The site on this target, a small GTP-binding protein domain from Tubulinosematidae, posed a problem of mixed chemistry. Aromatic and aliphatic side chains lay among lysines, arginines and glutamates, so a partner had to cover a greasy surface while accommodating the charges around it. The binder was a 64-residue minibinder that met the site with two helices. All structures and binding effects described here were computed, and none is an experimental result.

Target sequence: MEEPSPLLRYKILIIGDSSVGKTSIIKKFINEKVPLSELETIGVDFMSKQTIIDNKEIKFLIWDTAGQERFKALTRAYYRGAQGVFIVFDLTDVGSRNSVPAWIKDVESHVEENIPRMLVGNKLDKFTGSLVEMEEFAKEMEIPFIAVSAKAVINIDNMFKRMGQMLLKKEKKHEKKRNFLLRRSGGCC

Starting binder sequence: ESEEERELEADIAYIRRLLAILRAHADEHDELIFDFIEMLERLLASAEEEYREVRARDAANGQQ

This is the structural model for those sequences.
Amino acid sequence: MEEPSPLLRYKILIIGDSSVGKTSIIKKFINEKVPLSELETIGVDFMSKQTIIDNKEIKFLIWDTAGQERFKALTRAYYRGAQGVFIVFDLTDVGSRNSVPAWIKDVESHVEENIPRMLVGNKLDKFTGSLVEMEEFAKEMEIPFIAVSAKAVINIDNMFKRMGQMLLKKEKKHEKKRNFLLRRSGGCC
Amino acid sequence: ESEEERELEADIAYIRRLLAILRAHADEHDELIFDFIEMLERLLASAEEEYREVRARDAANGQQ
Repeated sequence: MEEPSPLLRYKILIIGDSSVGKTSIIKKFINEKVPLSELETIGVDFMSKQTIIDNKEIKFLIWDTAGQERFKALTRAYYRGAQGVFIVFDLTDVGSRNSVPAWIKDVESHVEENIPRMLVGNKLDKFTGSLVEMEEFAKEMEIPFIAVSAKAVINIDNMFKRMGQMLLKKEKKHEKKRNFLLRRSGGCC
Repeated sequence: ESEEERELEADIAYIRRLLAILRAHADEHDELIFDFIEMLERLLASAEEEYREVRARDAANGQQ
């Protein structure tokens, strides 16, 4: 019996305006949460989602900051080492959509690498407008789009699947050209 | 000391604080806590390496 491959662990960001339902999405796609009241006192939750994507076992590690904007180091640490990002807006709230370009710039100002990004339109269960318009918006941002509903549990598994596929493709490209994964593992310990 | 140097110091301090909390409560059988410790240890090592590089650059530029 050959030794199993190491479990691939990816740090994922979930960002967007406070009202878009990020917490609800997180609850629908995590498996485990670190149950430490001391972390909650400083406004941090650690959560994970483990799954199999393209026959590879992957664990998404999610750092949820619960709106602790007063700590600049928390914001910078939140972005540091991120390997993928979901940018979430509310399909029913134009204001949250209008904030998306600023969130994209925020990622770009904190993350030097071109990491996989996905635009997530939440509250599909309540949305009565034009998905064509949302798809055009995402096309202008040059970011893949997915409409989801945390409440109705629509496309939650699919958004993870698509992110994982992008991460796996990026990792293989970097491994061949620059040994990116090996450098990161060797640099961390 | 540049703004980049100060920001890395703050990031390192914050990551060390999280590690201290997790390590204080770690049970050898609690795999979720160990997953986050491992992730944070990698993040800390990367930030410390970047800090050393920035500090060396700032010292060279600030030597008058």

Every edit was made in the binder, on the best design so far, called the parent sequence.

## Trial 1: Y14L and R17G

In the first helix, Y14 rested on target L74 and A77, while R17 only grazed target I42. With Y14L and R17G, the design was a better predicted binder and became the parent sequence. L14 settled against target A73 and L74, and G17 made no lasting contact. Binder E7 gained a salt bridge to target R76, and binder E31 to target R9 and K59. Smaller side chains may have let the helix reseat, though neither edit was tested alone.

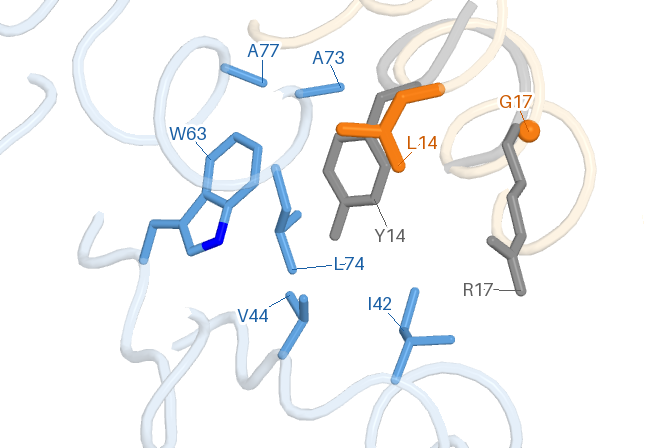
Y14L and R17G near target I42, A73, L74 and A77, with old side chains gray, new ones orange and target residues blue. Only one of the repeated predictions is pictured each time, with dashes for its possible hydrogen bonds; the text follows the consensus of the predictions, so the two can differ.

## Trial 2: L18M and L40A

L18M changed a first-helix leucine lying on target W63, and L40A a second-helix leucine covering target F46 and W63. The predicted effect was strongly negative. M18 kept the tryptophan contact and reached target V44, but A40 lost hold of both rings. Uncovering this aromatic patch was the likelier cost.

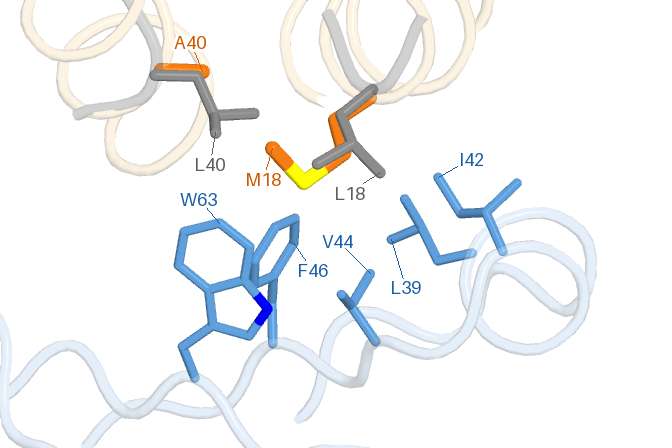
L18M and L40A beside target V44, F46 and W63.

## Trial 3: D11F, D35Y and M39Q

D11 formed salt bridges with target R76 and R80, D35 did so with target R9 and K59, and M39 lay against target K11, L61 and W63. Together, D11F, D35Y and M39Q were predicted to impair binding severely. No reliable bound arrangement emerged. Removing two carboxylates while making a hydrophobic contact polar offered several possible causes.

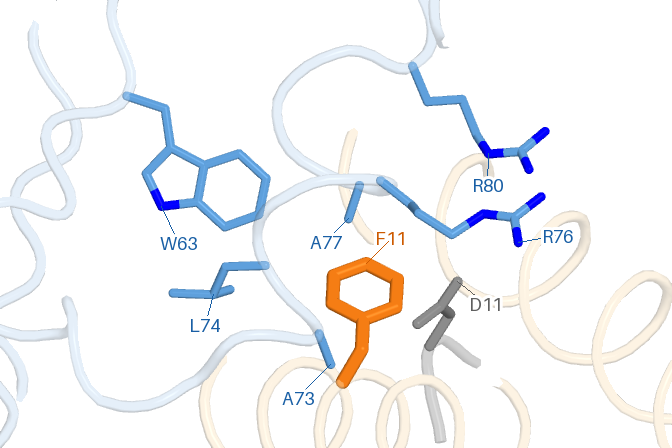
D11F among target R76, A77 and R80.

## Trial 4: E7D, L8Q, E31M and A47E

The edits were E7D, L8Q, E31M and A47E. E7 paired with target R76 and E31 with target R9 and K59; L8 brushed target R80, and A47 sat against it. The variant was a much poorer predicted binder. D7 kept its contacts, Q8 had no steady partner, and M31 lost both salt bridges. E47 paired with target R80, but binder D11 no longer did, suggesting that one ion pair had merely displaced another.

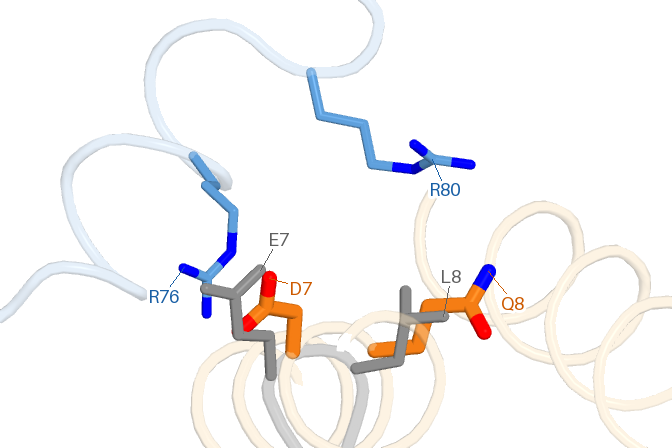
E7D and L8Q near target R76 and R80.

## Trial 5: L22Q and L32A

L22Q replaced a first-helix contact with target F46, and L32A shortened a second-helix leucine lying along target E32, K33 and V34. This pair was predicted to be highly deleterious. Q22 shifted to target L39 and A32 to target L36, while binder L18 came off target W63. Losing two hydrophobic supports probably disturbed the seating of both helices.

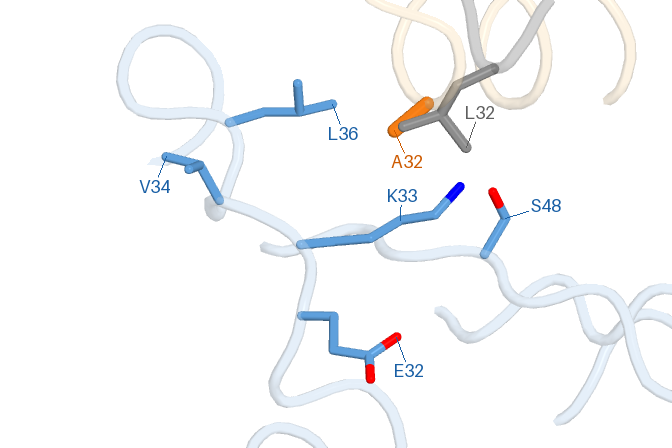
L32A beside target E32, K33, V34 and L36.

## Trial 6: F36Q, S46T and E50A

F36Q, S46T and E50A all fell in the second helix. F36 contacted target V34, F46, M47 and L61, while S46 hydrogen-bonded to target R80 and E50 formed a salt bridge with it. The predicted effect was sharply negative, and the binder could not be placed with confidence. A polar amide on a hydrophobic patch, weaker pairing with the arginine, or both may have been responsible.

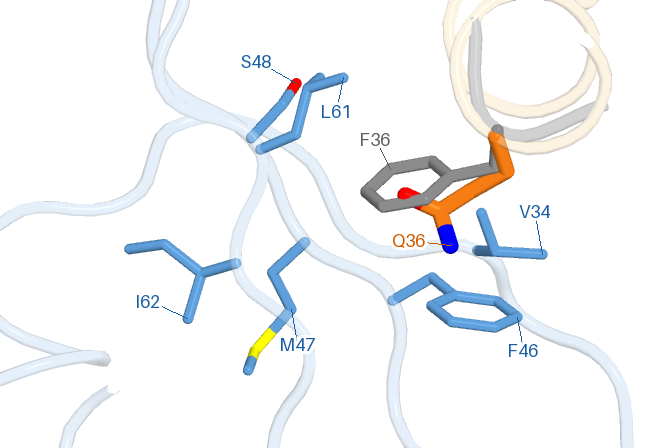
F36Q, overlaid on the parent's pose, near target V34, F46, M47 and L61.

## Trial 7: L32R and A47V

L32R put a charge on the residue lining target E32, K33 and V34, and A47V enlarged the one against target R80. The result was a poorer predicted binder. R32 formed a salt bridge with target E32 and a hydrogen bond to the target K33 backbone, but left target V34. V47 still touched target R80, which lost its bonds to binder D11 and S46. The new polar links apparently did not repay the lost packing and the disturbance at the arginine.

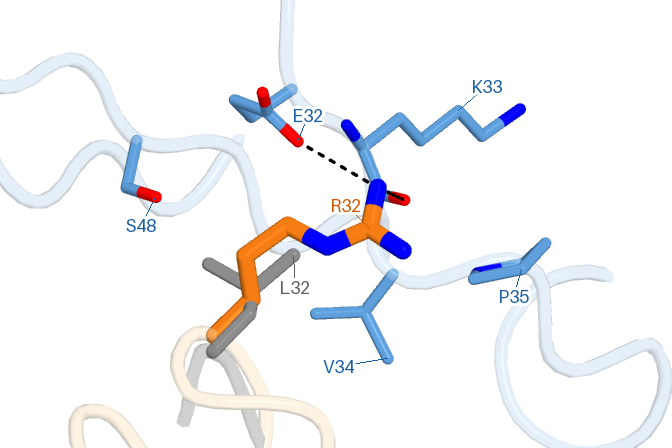
L32R beside target E32, K33 and V34.

## Trial 8: D11R, I15L and L32Q

D11R reversed the charge facing target R76 and R80, I15L altered a faint contact with target A77 and R80, and L32Q changed the leucine beside target V34. These edits were predicted to impair binding greatly, leaving no dependable model of the complex. Repulsion between arginines was a plausible cause, as was the loss of hydrophobic character at binder position 32.

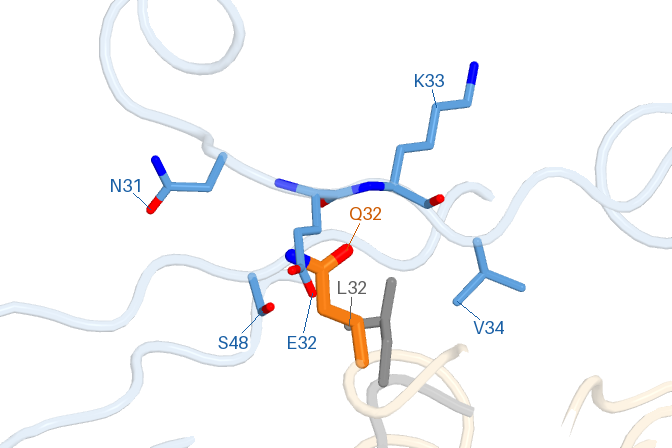
L32Q, overlaid on the parent's pose, near target E32, K33 and V34.

## Trial 9: A10L, L14Y, L22I and A47D

This trial combined A10L, L14Y, L22I and A47D. A10 skimmed target A73 and R76, L14 met target A73 and L74, L22 touched target F46, and A47 adjoined target R80. The combination was predicted to be strongly deleterious. L10 packed against target A73, Y14 against target W63 and L74, and I22 against target F46. D47 bridged target R76 and R80, while binder E7 lost its packing and hydrogen bond to R76. Crowding around the arginines was possible, but the contacts did not single out a cause.

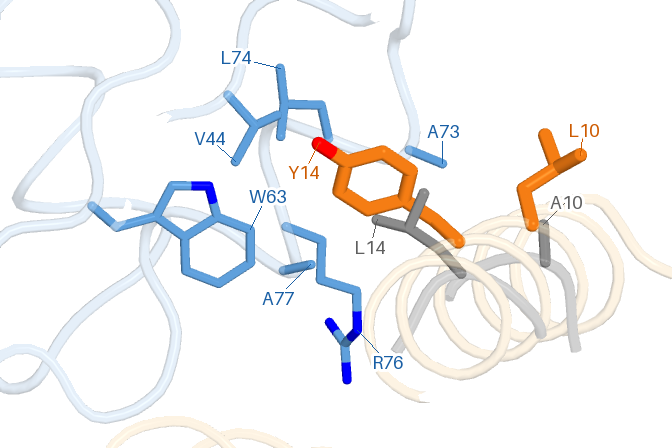
L14Y and A10L near target W63, A73, L74 and R76.

## Trial 10: L14F and F36Y

L14F enlarged the residue on target A73 and L74, and F36Y added a hydroxyl to the ring on target V34, F46, M47 and L61. The pair was predicted to be neutral, and the parent sequence stood. F14 additionally reached target I42 and A77; Y36 left target V34 but hydrogen-bonded to the backbone of target M47 and I62. Both rings seemed tolerated, with the hydroxyl's bonds perhaps only repaying its loss of water.

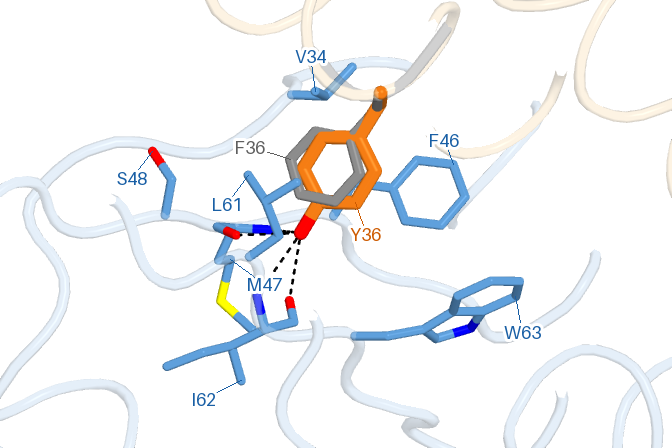
F36Y near target F46, M47, L61 and I62.

## Trial 11: D11E, L43D and E50D

D11E, L43D and E50D surrounded target R80: D11 paired with it and with target R76, L43 leaned on it, and E50 formed another salt bridge to it. The edits were predicted to improve binding and were carried forward. The longer E11 kept both salt bridges and added packing on target A77 and R80. D43 gained a salt bridge to target K11, and D50 retained the link to target R80. Binder E7 also reached target K72. A better match to the basic rim probably helped, though the credit could not be divided.

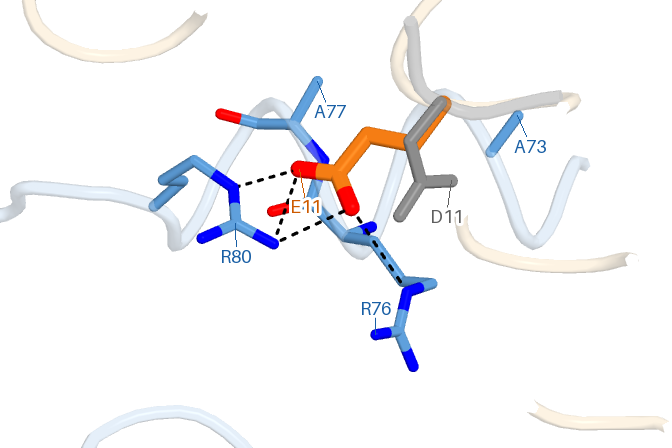
D11E among target R76, A77 and R80.

## Trial 12: E5A, E31T, F36V and Q63I

E5A and Q63I changed residues with no steady target contact. Alongside them, E31T replaced a partner of target R9, and F36V trimmed the ring on target V34, F46, M47 and L61. The predicted effect was positive, making this the parent sequence. A5 and I63 stayed clear of the target, T31 grazed target K59, and V36 touched only target F46. Binder L32 now reached target M47 and S48, and binder M39 reached target F46, although binder L22 and L40 left it. The smaller valine may have let its neighbours move in.

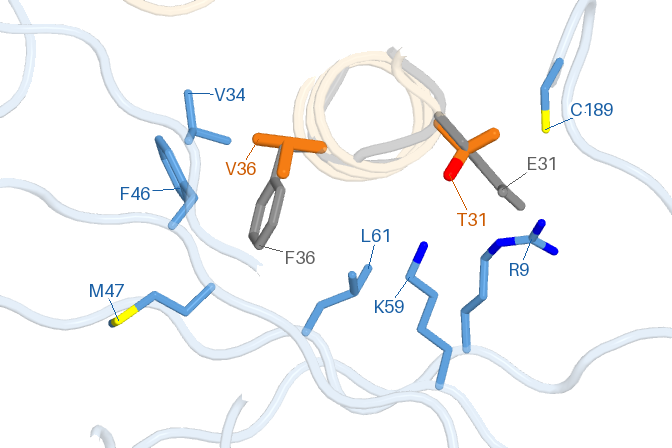
F36V and E31T near target R9, F46, M47 and K59.

## Trial 13: A10G, S46P and D50L

A10G altered a glancing contact with target A73, while S46P and D50L replaced a hydrogen bond and a salt bridge to target R80. The variant was a poorer predicted binder. G10 still skimmed target A73, but neither P46 nor L50 engaged the target. The arginine had lost two polar partners, and glycine and proline may also have weakened the helices.

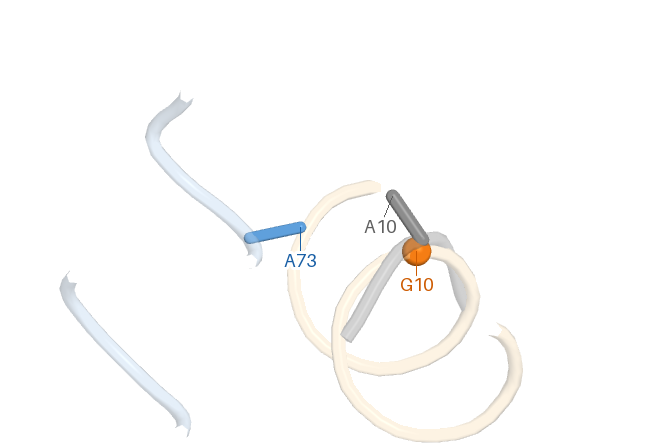
A10G beside target A73.

## Trial 14: E7D and D35T

E7D shortened the acid pairing with target K72 and R76, and D35T neutralized the one pairing with target R9 and K59. Predicted binding was essentially unchanged, so neither edit was kept. D7 retained a salt bridge only to target K72, and T35 simply packed on target L61. The lost ion pairs apparently contributed little, perhaps because water competed for them.

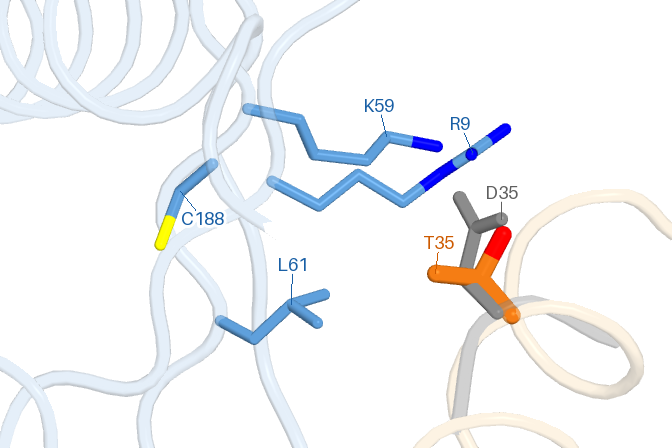
D35T near target R9, K59 and L61.

## Trial 15: I21L and E38L

I21L changed a first-helix residue resting on target E38 and L39. E38L changed the binder's own E38, which had no steady target partner. The predicted effect was negligible, and the parent sequence was retained. L21 made the same contacts and L38 made none, consistent with a conservative swap and a change outside the interface.

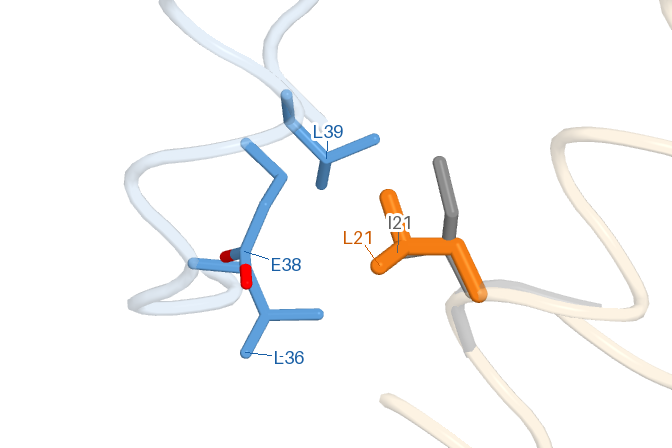
I21L beside target L36, E38 and L39.

## Trial 16: E7Y, T31A and V36A

The edits were E7Y, T31A and V36A. E7 paired with target K72 and R76, T31 brushed target K59, and V36 touched target F46. Together they were predicted to be deleterious. Y7 traded its salt bridges for a hydrogen bond to target K72, while both alanines kept their predecessors' contacts. Lost charge or thinner cover over the phenylalanine could have explained the decline.

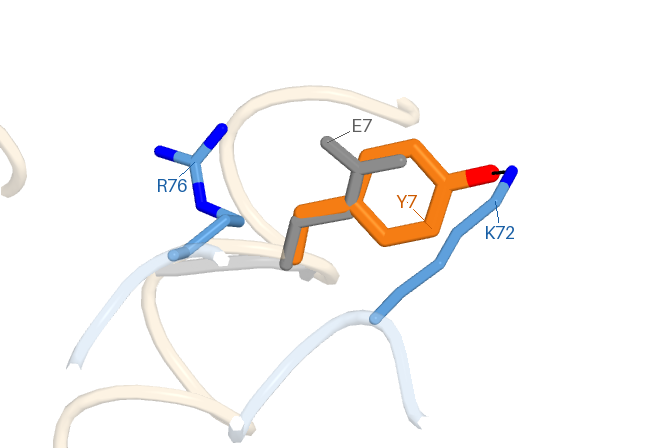
E7Y beside target K72 and R76.

## Trial 17: D27T, F34N, V36S and D43A

D27T, in a loop, and F34N changed residues without steady target contacts. V36S altered the contact with target F46, and D43A replaced the acid that bridged to target K11 and leaned on target R80. The set was predicted to impair binding. T27 and N34 remained uninvolved, S36 still met target F46, and A43 lost the salt bridge. That loss and a hydroxyl on the hydrophobic patch were both plausible costs.

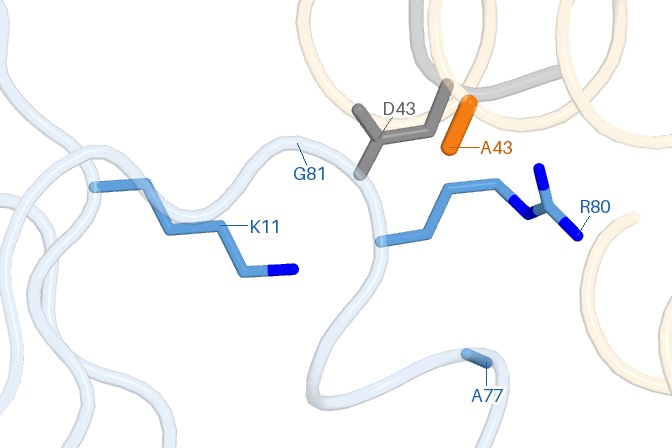
D43A near target K11 and R80.

## The resulting design

The best design came from trial 12 and carried Y14L, R17G, D11E, L43D, E50D, E5A, E31T, F36V and Q63I. It was a far better predicted binder than the starting sequence, with a confidently modelled interface.

Final binder sequence: ESEEARELEAEIALIRGLLAILRAHADEHDTLIFDVIEMLERDLASAEEDYREVRARDAANGIQ

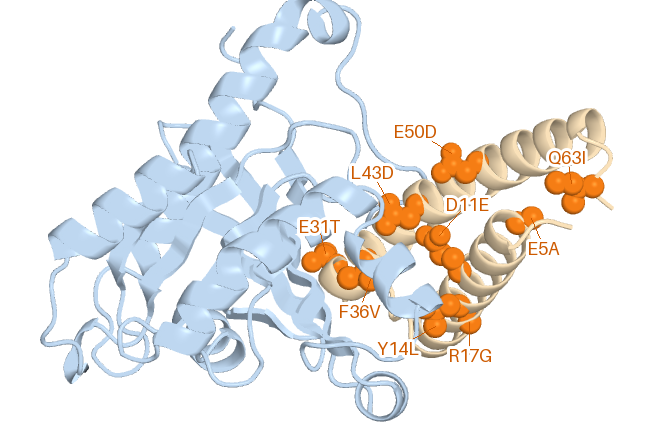
The whole final complex, with the target pale blue, the binder pale orange and side chains that differ from the start as orange spheres.

The predictions favored a hydrophobic core with an acidic border, although every trial combined edits. Binder L18 and L40 covered target W63, V36 and M39 covered target F46, and L32 lay along the target strand around K33. Position 36 worked with valine or an aromatic ring, position 14 with leucine or phenylalanine, and position 21 with isoleucine or leucine. Acids at binder positions 7, 11, 43 and 50, helped by S46, met target K11, K72, R76 and R80, whereas those at 31 and 35 seemed dispensable.

The predictions disfavored variants that replaced L32, enlarged A47, put alanine or a polar non-aromatic residue at 36, shortened L40, or removed the acids facing target R80. Extra salt bridges and hydrogen bonds did not by themselves make a better predicted binder, particularly where existing contacts were lost in exchange.